# Mutating a minibinder against a tail fiber protein

The target is a tail fiber protein from a bacterial source, and the sequence used here may cover just one domain. Its binding site combines helices, strands and loops, with aromatic and aliphatic side chains set among polar groups.

Target sequence: MGAMGFRNGFSEVARAAGRFTAVLRDKDGNEISRREFPNLVTTQGKNDALDKYLSGSAYTAAFYVGLISSASYGAGPVAGDTAASHAGWLEAGATNAPTYSGARKTAAWSAAASGSKSLSAGAVFTFTGSGTVKGCFLTTASAVDATSGILYSAGLFTGGDQPVVSTNTLTVTYTASL

The starting design is a minibinder of 74 residues in three helices: SELEEFEENMELPELFLYQYMLQELEEFIDKLYAEGGFTEEDEERVVEEGMKAMKAFLLELRRRHNEAMKKKAQ

Folding the sequences together gives this model.
Amino acid sequence: MGAMGFRNGFSEVARAAGRFTAVLRDKDGNEISRREFPNLVTTQGKNDALDKYLSGSAYTAAFYVGLISSASYGAGPVAGDTAASHAGWLEAGATNAPTYSGARKTAAWSAAASGSKSLSAGAVFTFTGSGTVKGCFLTTASAVDATSGILYSAGLFTGGDQPVVSTNTLTVTYTASL
Amino acid sequence: SELEEFEENMELPELFLYQYMLQELEEFIDKLYAEGGFTEEDEERVVEEGMKAMKAFLLELRRRHNEAMKKKAQ
Repeated sequence: MGAMGFRNGFSEVARAAGRFTAVLRDKDGNEISRREFPNLVTTQGKNDALDKYLSGSAYTAAFYVGLISSASYGAGPVAGDTAASHAGWLEAGATNAPTYSGARKTAAWSAAASGSKSLSAGAVFTFTGSGTVKGCFLTTASAVDATSGILYSAGLFTGGDQPVVSTNTLTVTYTASL
Repeated sequence: SELEEFEENMELPELFLYQYMLQELEEFIDKLYAEGGFTEEDEERVVEEGMKAMKAFLLELRRRHNEAMKKKAQ
């Protein structure tokens, strides 16, 4: 049985509270793949949220989406990961394949509605090189490979890794729900 | 009601805290199953009360945050 036998009904509820969607398209706009997958909120993200409340600070809404590379992939994302230290995985985009144009993508949020908060528009990554993407993450600093800021959450693709080539686009959306 | 307004106007920190607390409750439920004698009926009760408590906690945090921000603006 193991741990998997114990995690049926509530695990689905917990995973529904934060979900990414990623759609990969070729250069002509044809859909190659579509995935929906949960995220893991980090201890750093939890602590930052608590600090905002307990210190009486104004909320920060500046979030960015980045991509997880398959390069030198180890244990993957864990709750203890920070923007400065996440030994189990490397960020794609510049130093690690696949490369994509520009910085991490701004997360622009729609107003909350019916207990949910979503990106108002997808974060679009235009690849400039080949590689394999394992998932994505939310953070508070915009530069690819930045070690500053707060790594808030990370999620891995369901159904395995996604190879990409130059000119492919990946559109990532995210919904946080009560 | 105040709870309904809270649920309509969730801020990102509240949502991320909620997600983190759900992750912790999931781990707690796993421990309860591993100890034995814990049933699916027990899980339903723990989940219901746990999520209710989480929402009450987040609403109280919002109340305190709003009070603190109001004082700083004066």

All structures and outcomes here come from computation, and none has been measured in the lab. Each mutant is made from the best design so far, called the template, and is compared with it. Mutations are always in the binder.

1. L17F is predicted to be harmful. In the template, L17 of the second helix rests against the target's K46, A49 and L50. Phenylalanine is also hydrophobic, but its rigid ring may be too bulky to lie against this target helix. The mutant cannot be placed reliably on the target, so its contacts are unknown.

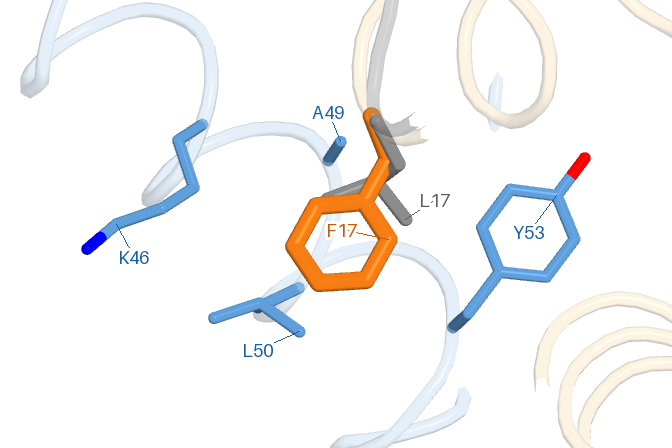
L17F beside target K46, A49, L50 and Y53, with the old side chain in gray, the new one in orange and target residues in blue. Throughout, dashed lines are the polar contacts of just the one model drawn; the discussion ignores those that don't recur across predictions.

2. L12D gives a far poorer predicted binder. L12 sits at the start of the second helix, against the target's F63, W109 and K117. Aspartate might seem a partner for that lysine, but the mutant has no dependable binding position. Putting a charge against aromatic rings probably costs more than any pairing could repay.

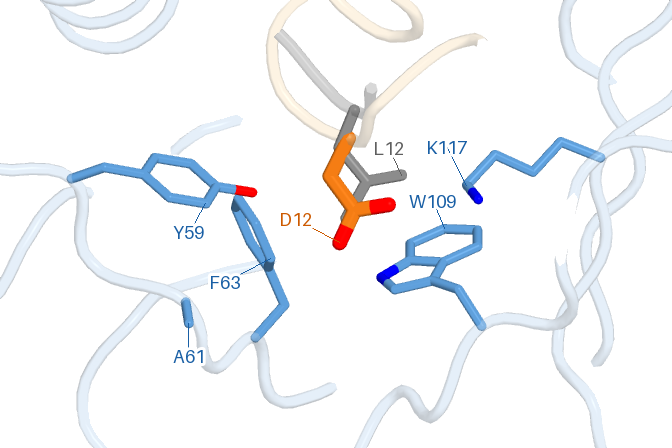
L12D with target Y59, A61, F63, W109 and K117.

3. L22I is predicted to be very harmful. L22, further along the second helix, lies against the target's F10 and A14, and with isoleucine the complex becomes uncertain. The two side chains are isomers, but isoleucine branches closer to the backbone, which suggests that shape matters here as well as hydrophobicity.

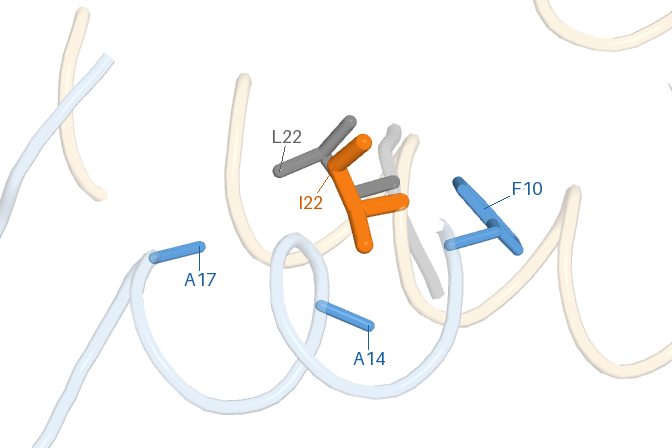
L22I next to target F10, A14 and A17.

4. Q23Y, K55W and A68H together make a much poorer predicted binder. The binder's Q23 touches target L40 and V41 and hydrogen bonds to the V41 backbone. In the third helix, K55 meets target L178, while A68 only grazes target G56. Every replacement is bulkier, and losing the glutamine's bond could matter, but there is no reliable complex and no way to single out one mutation.

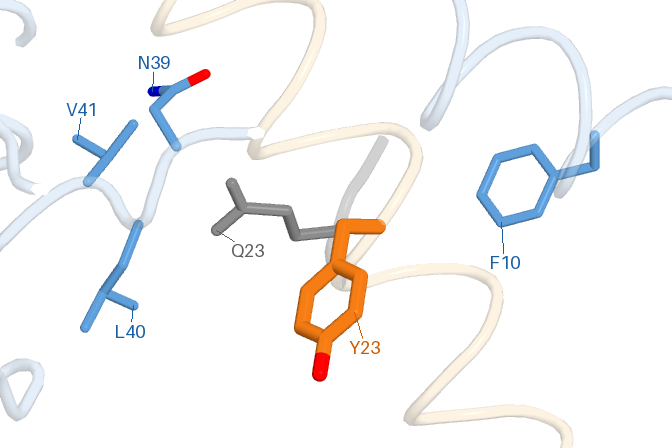
Q23Y with target F10, N39, L40 and V41.

5. Y20L is predicted to be strongly harmful. Y20 of the second helix spreads over the target's V41, T42, T43 and K46 and forms a hydrogen bond with T43. The mutant's placement is unresolved, but leucine has neither the broad ring nor the hydroxyl, and this partly polar patch plausibly uses both.

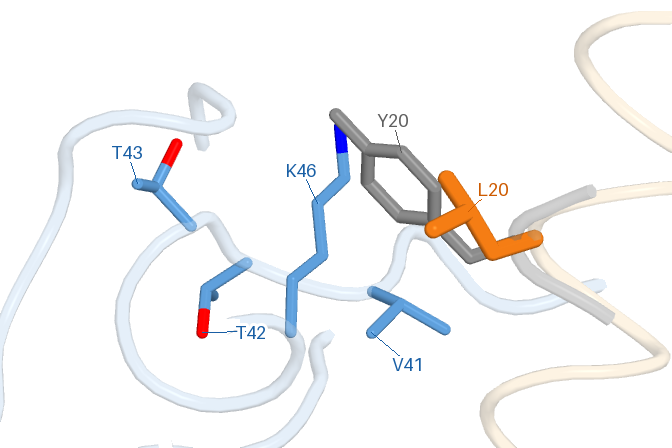
Y20L alongside target V41, T42, T43 and K46.

6. F28E yields a better predicted binder and becomes the template. Neither residue at this second-helix position keeps in contact with the target. Elsewhere, binder E8 gains a backbone hydrogen bond with target G115, binder E11 a salt bridge with target K117, and binder M51 a contact with target F10. Binder E26 stops packing against target R7. The benefit looks indirect, and the contacts do not reveal how it arises.

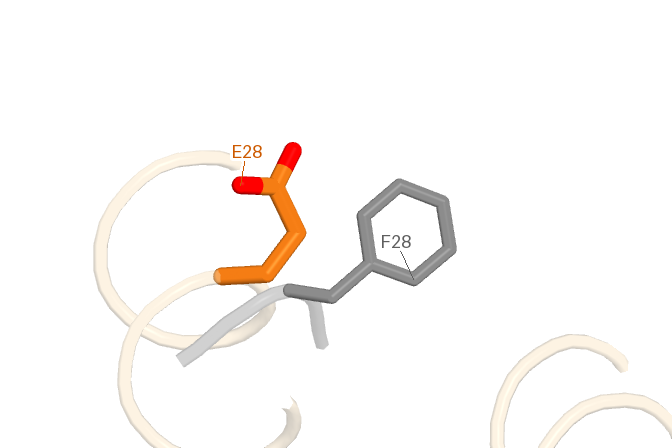
F28E, with no target residue near enough to draw.

7. E44K is predicted to be harmless, with no real gain, so the template stays. Position 44, in the third helix, has no lasting target contact as either glutamate or lysine, which may be why reversing its charge matters so little.

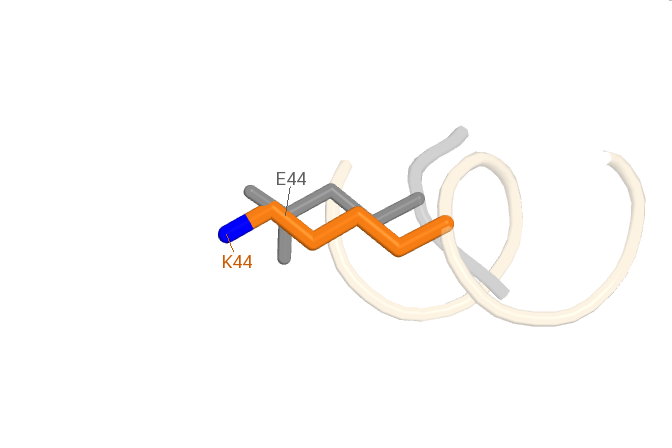
E44K, with no target residue within drawing range.

8. Combining Y18V, V47Y and L61M is predicted to be very harmful. In the template, binder Y18 touches target A17 and L178, binder V47 touches target F10, and binder L61 touches target Y53 and L54. The mutant finds no convincing position. Valine could leave a gap at 18 and tyrosine could crowd 47, but the effects of the three mutations cannot be separated.

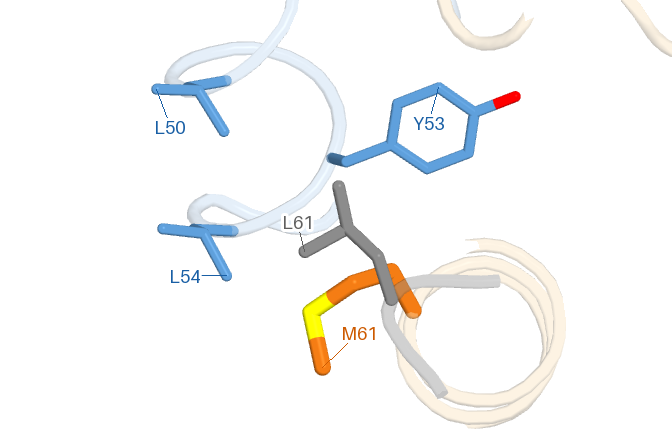
L61M near target L50, Y53 and L54.

9. With L22R, the design is a far poorer predicted binder. The leucine that fits against target F10 and A14 gives way to a long, charged side chain, and no trustworthy complex emerges. Arginine is probably hard both to fit and to keep hydrated on this nonpolar patch.

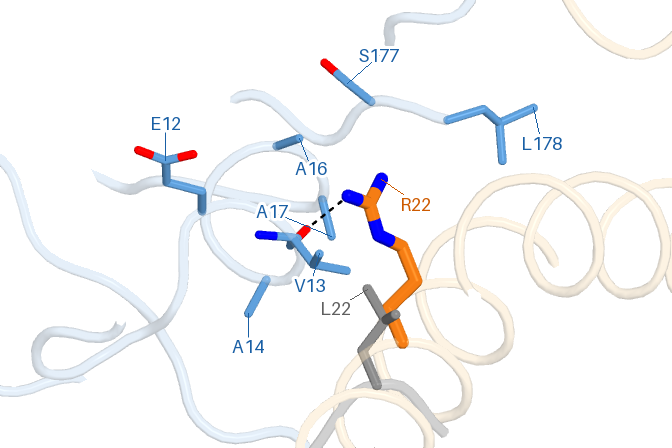
L22R with target E12, V13, A14, A16, A17, S177 and L178.

10. L22Y is also predicted to be highly harmful. An aromatic ring could in principle stack on target F10, yet this mutant has no well-defined placement either. With isoleucine, arginine and tyrosine all faring badly, the likeliest reading is that the space by target F10 and A14 closely matches leucine.

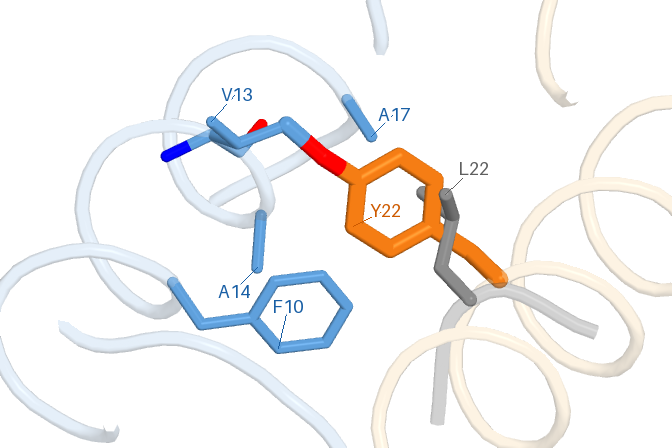
L22Y beside target F10, V13, A14 and A17.

11. The mutant carrying E7A, L12D and Q19D is a much poorer predicted binder. Binder E7 normally touches target L178, binder L12 meets the aromatic patch at target F63 and W109, and binder Q19 hydrogen bonds to target N39, Y174 and the A17 backbone. The new contacts cannot be read with confidence. L12D was very harmful alone and could account for the result, so little is learned about the other two.

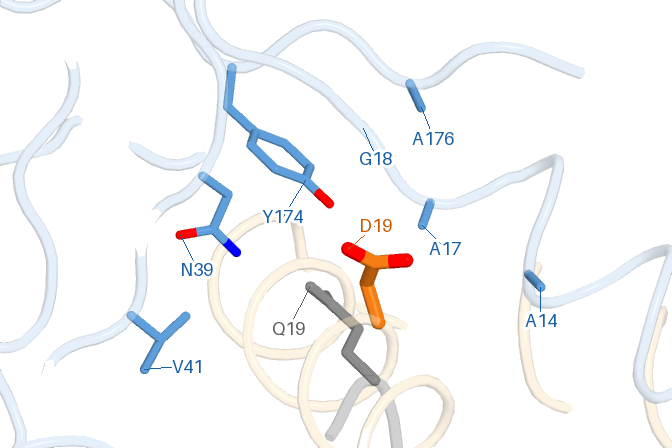
Q19D among target A14, A17, G18, N39, V41, Y174 and A176.

12. L61E is predicted to be harmless but no improvement, and it is not kept. L61 of the third helix touches target Y53 and L54, whereas glutamate retains only Y53. Binder E11 and H65 pick up contacts with target Y59, and binder P13 loses its contact with target Y53. These shifts may offset each other, and leucine appears dispensable here.

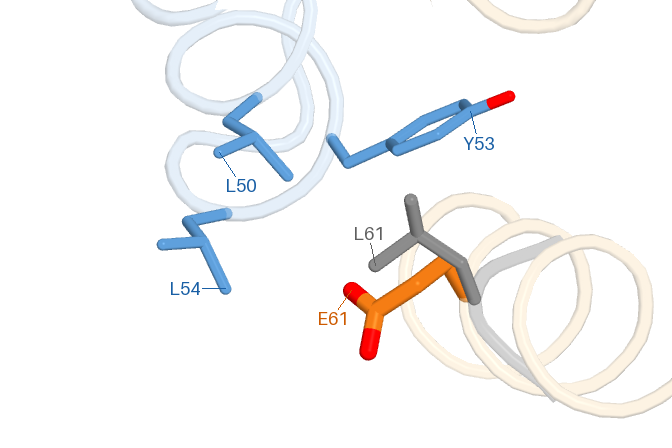
L61E with target L50, Y53 and L54.

13. E11D, E44K and N66D are predicted to be helpful as a set, and all three enter the template. In the loop before the second helix, the shorter D11 keeps the salt bridge to target K117 and now also packs against it. Binder positions 44 and 66 have no persistent target contact before or after. Target G56 gains a hydrogen bond from binder K72 to its backbone and loses contact with binder M69. E44K was neutral alone and D11 is a plausible contributor, but the credit belongs to the group.

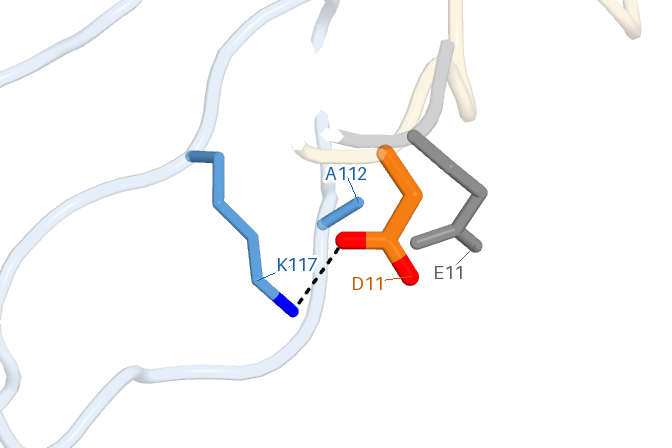
E11D next to target A112 and K117.

14. E7L produces a far poorer predicted binder. E7, in the first helix, lies against target L178, so leucine might look like a natural match. Instead, the binder can no longer be positioned with confidence. The old contact does not explain so large a loss.

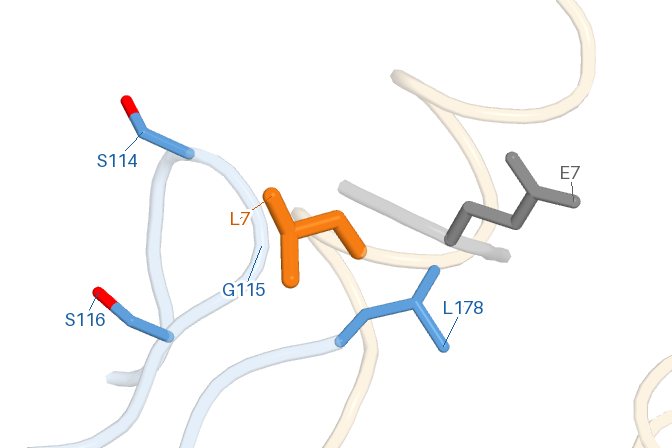
E7L laid onto the template's pose, with target S114, G115, S116 and L178.

15. K72N is predicted to be neutral, leaving the template unchanged. Near the end of the third helix, K72 hydrogen bonds to the backbone of target S55 and G56, while the shorter asparagine merely brushes G56. These bonds seem to add little, perhaps because water competes for them at the edge of the interface.

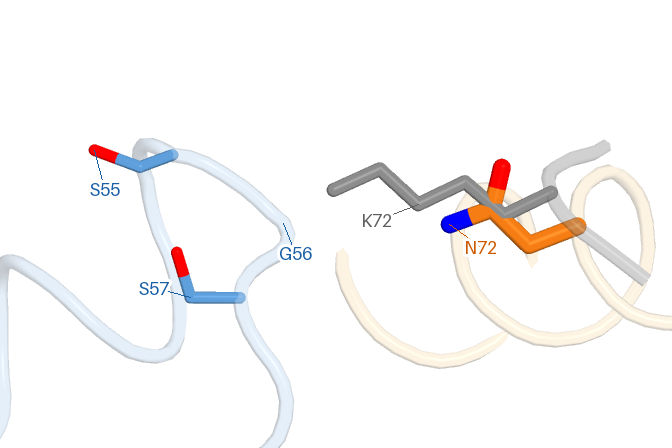
K72N by target S55, G56 and S57.

16. D30Y is neither a better nor a poorer predicted binder, and it is not carried forward. D30 of the second helix only skims target M4, whereas tyrosine makes a hydrogen bond with target S11. There appears to be room for a large side chain here, but the new bond brings no net benefit.

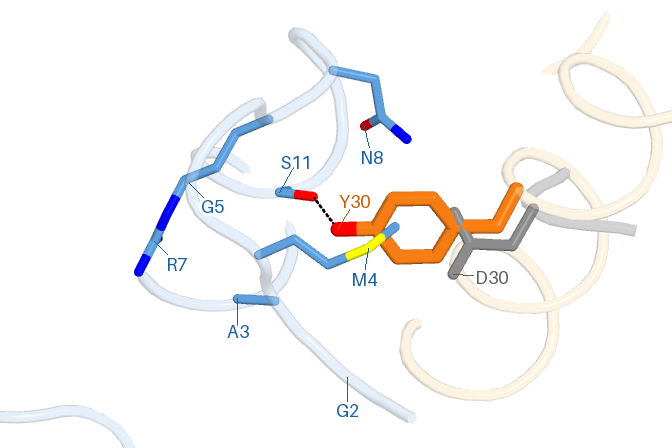
D30Y with target G2, A3, M4, G5, R7, N8 and S11.

17. Q19L is predicted to be severely harmful. Leucine still fits at this second-helix position, touching target A17, G18 and V41, but it cannot make glutamine's hydrogen bonds to target N39, Y174 and the A17 backbone. Binder E8 also loses its backbone bonds to target S114 and G115, and binder D11 its salt bridge to target K117. Gains elsewhere, including a hydrogen bond from binder D11 to target Y53, do not compensate. Leucine probably covers polar target groups while leaving them without partners.

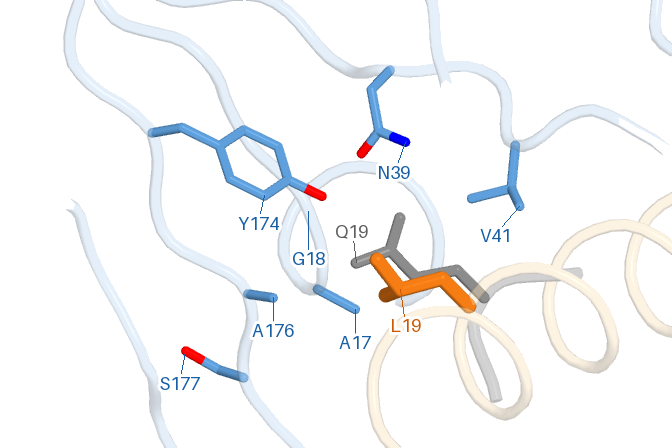
Q19L among target A17, G18, N39, V41, Y174, A176 and S177.

18. M10P makes a better predicted binder and is kept. In the loop between the first two helices, methionine touches target L178, and proline reaches both L178 and G115. Binder F6, L12 and P13 gain contacts with target L178, Y59 and A49, respectively. Meanwhile, binder D11 loses its salt bridge to target K117, and binder K55 leaves target L178. Proline restricts the backbone and may hold the loop in a shape that seats the neighboring helices better.

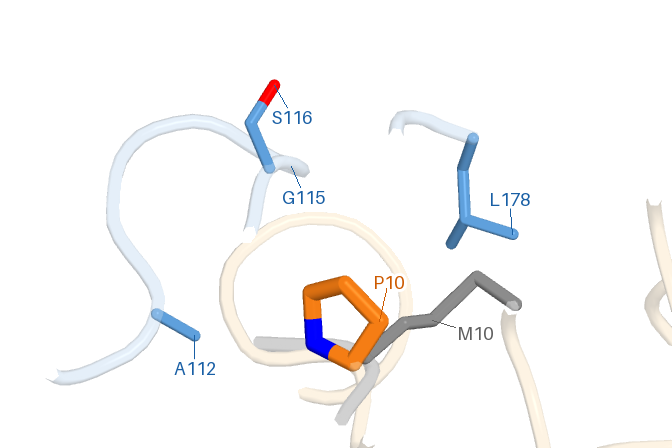
M10P with target A112, G115, S116 and L178.

The best design overall carries M10P, E11D, F28E, E44K and N66D. It is a far better predicted binder than the starting design, and its interface is modelled with confidence.

Final sequence: SELEEFEENPDLPELFLYQYMLQELEEEIDKLYAEGGFTEEDEKRVVEEGMKAMKAFLLELRRRHDEAMKKKAQ

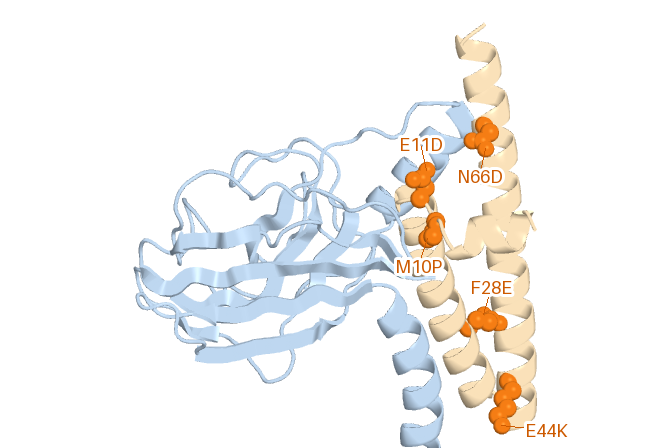
The whole final complex, with the target in pale blue, the binder in pale orange and the side chains that differ from the start as orange spheres.

On this target, the predictions favor an interface carried by the binder's second helix, with closely fitted side chains. They favor leucine at 12 against target F63 and W109, at 17 against target A49 and L50, and at 22 against target F10 and A14. Among these belong residues that both pack and hydrogen bond: glutamine at 19 for target A17, N39 and Y174, and tyrosine at 20 for target T43. Binder L15, F16 and Q23 also sit in the modelled interface, although none is tested alone.

Around that core, the predictions favor proline at binder position 10, glutamate over phenylalanine at 28, and D11, K44 and D66 as a group. Binder positions 30, 44, 61 and 72 tolerate the single mutations tried. The changes to avoid are aspartate at 12, phenylalanine at 17, leucine in place of the polar groups at 7, 19 or 20, and a different shape at 22, even one as close as isoleucine.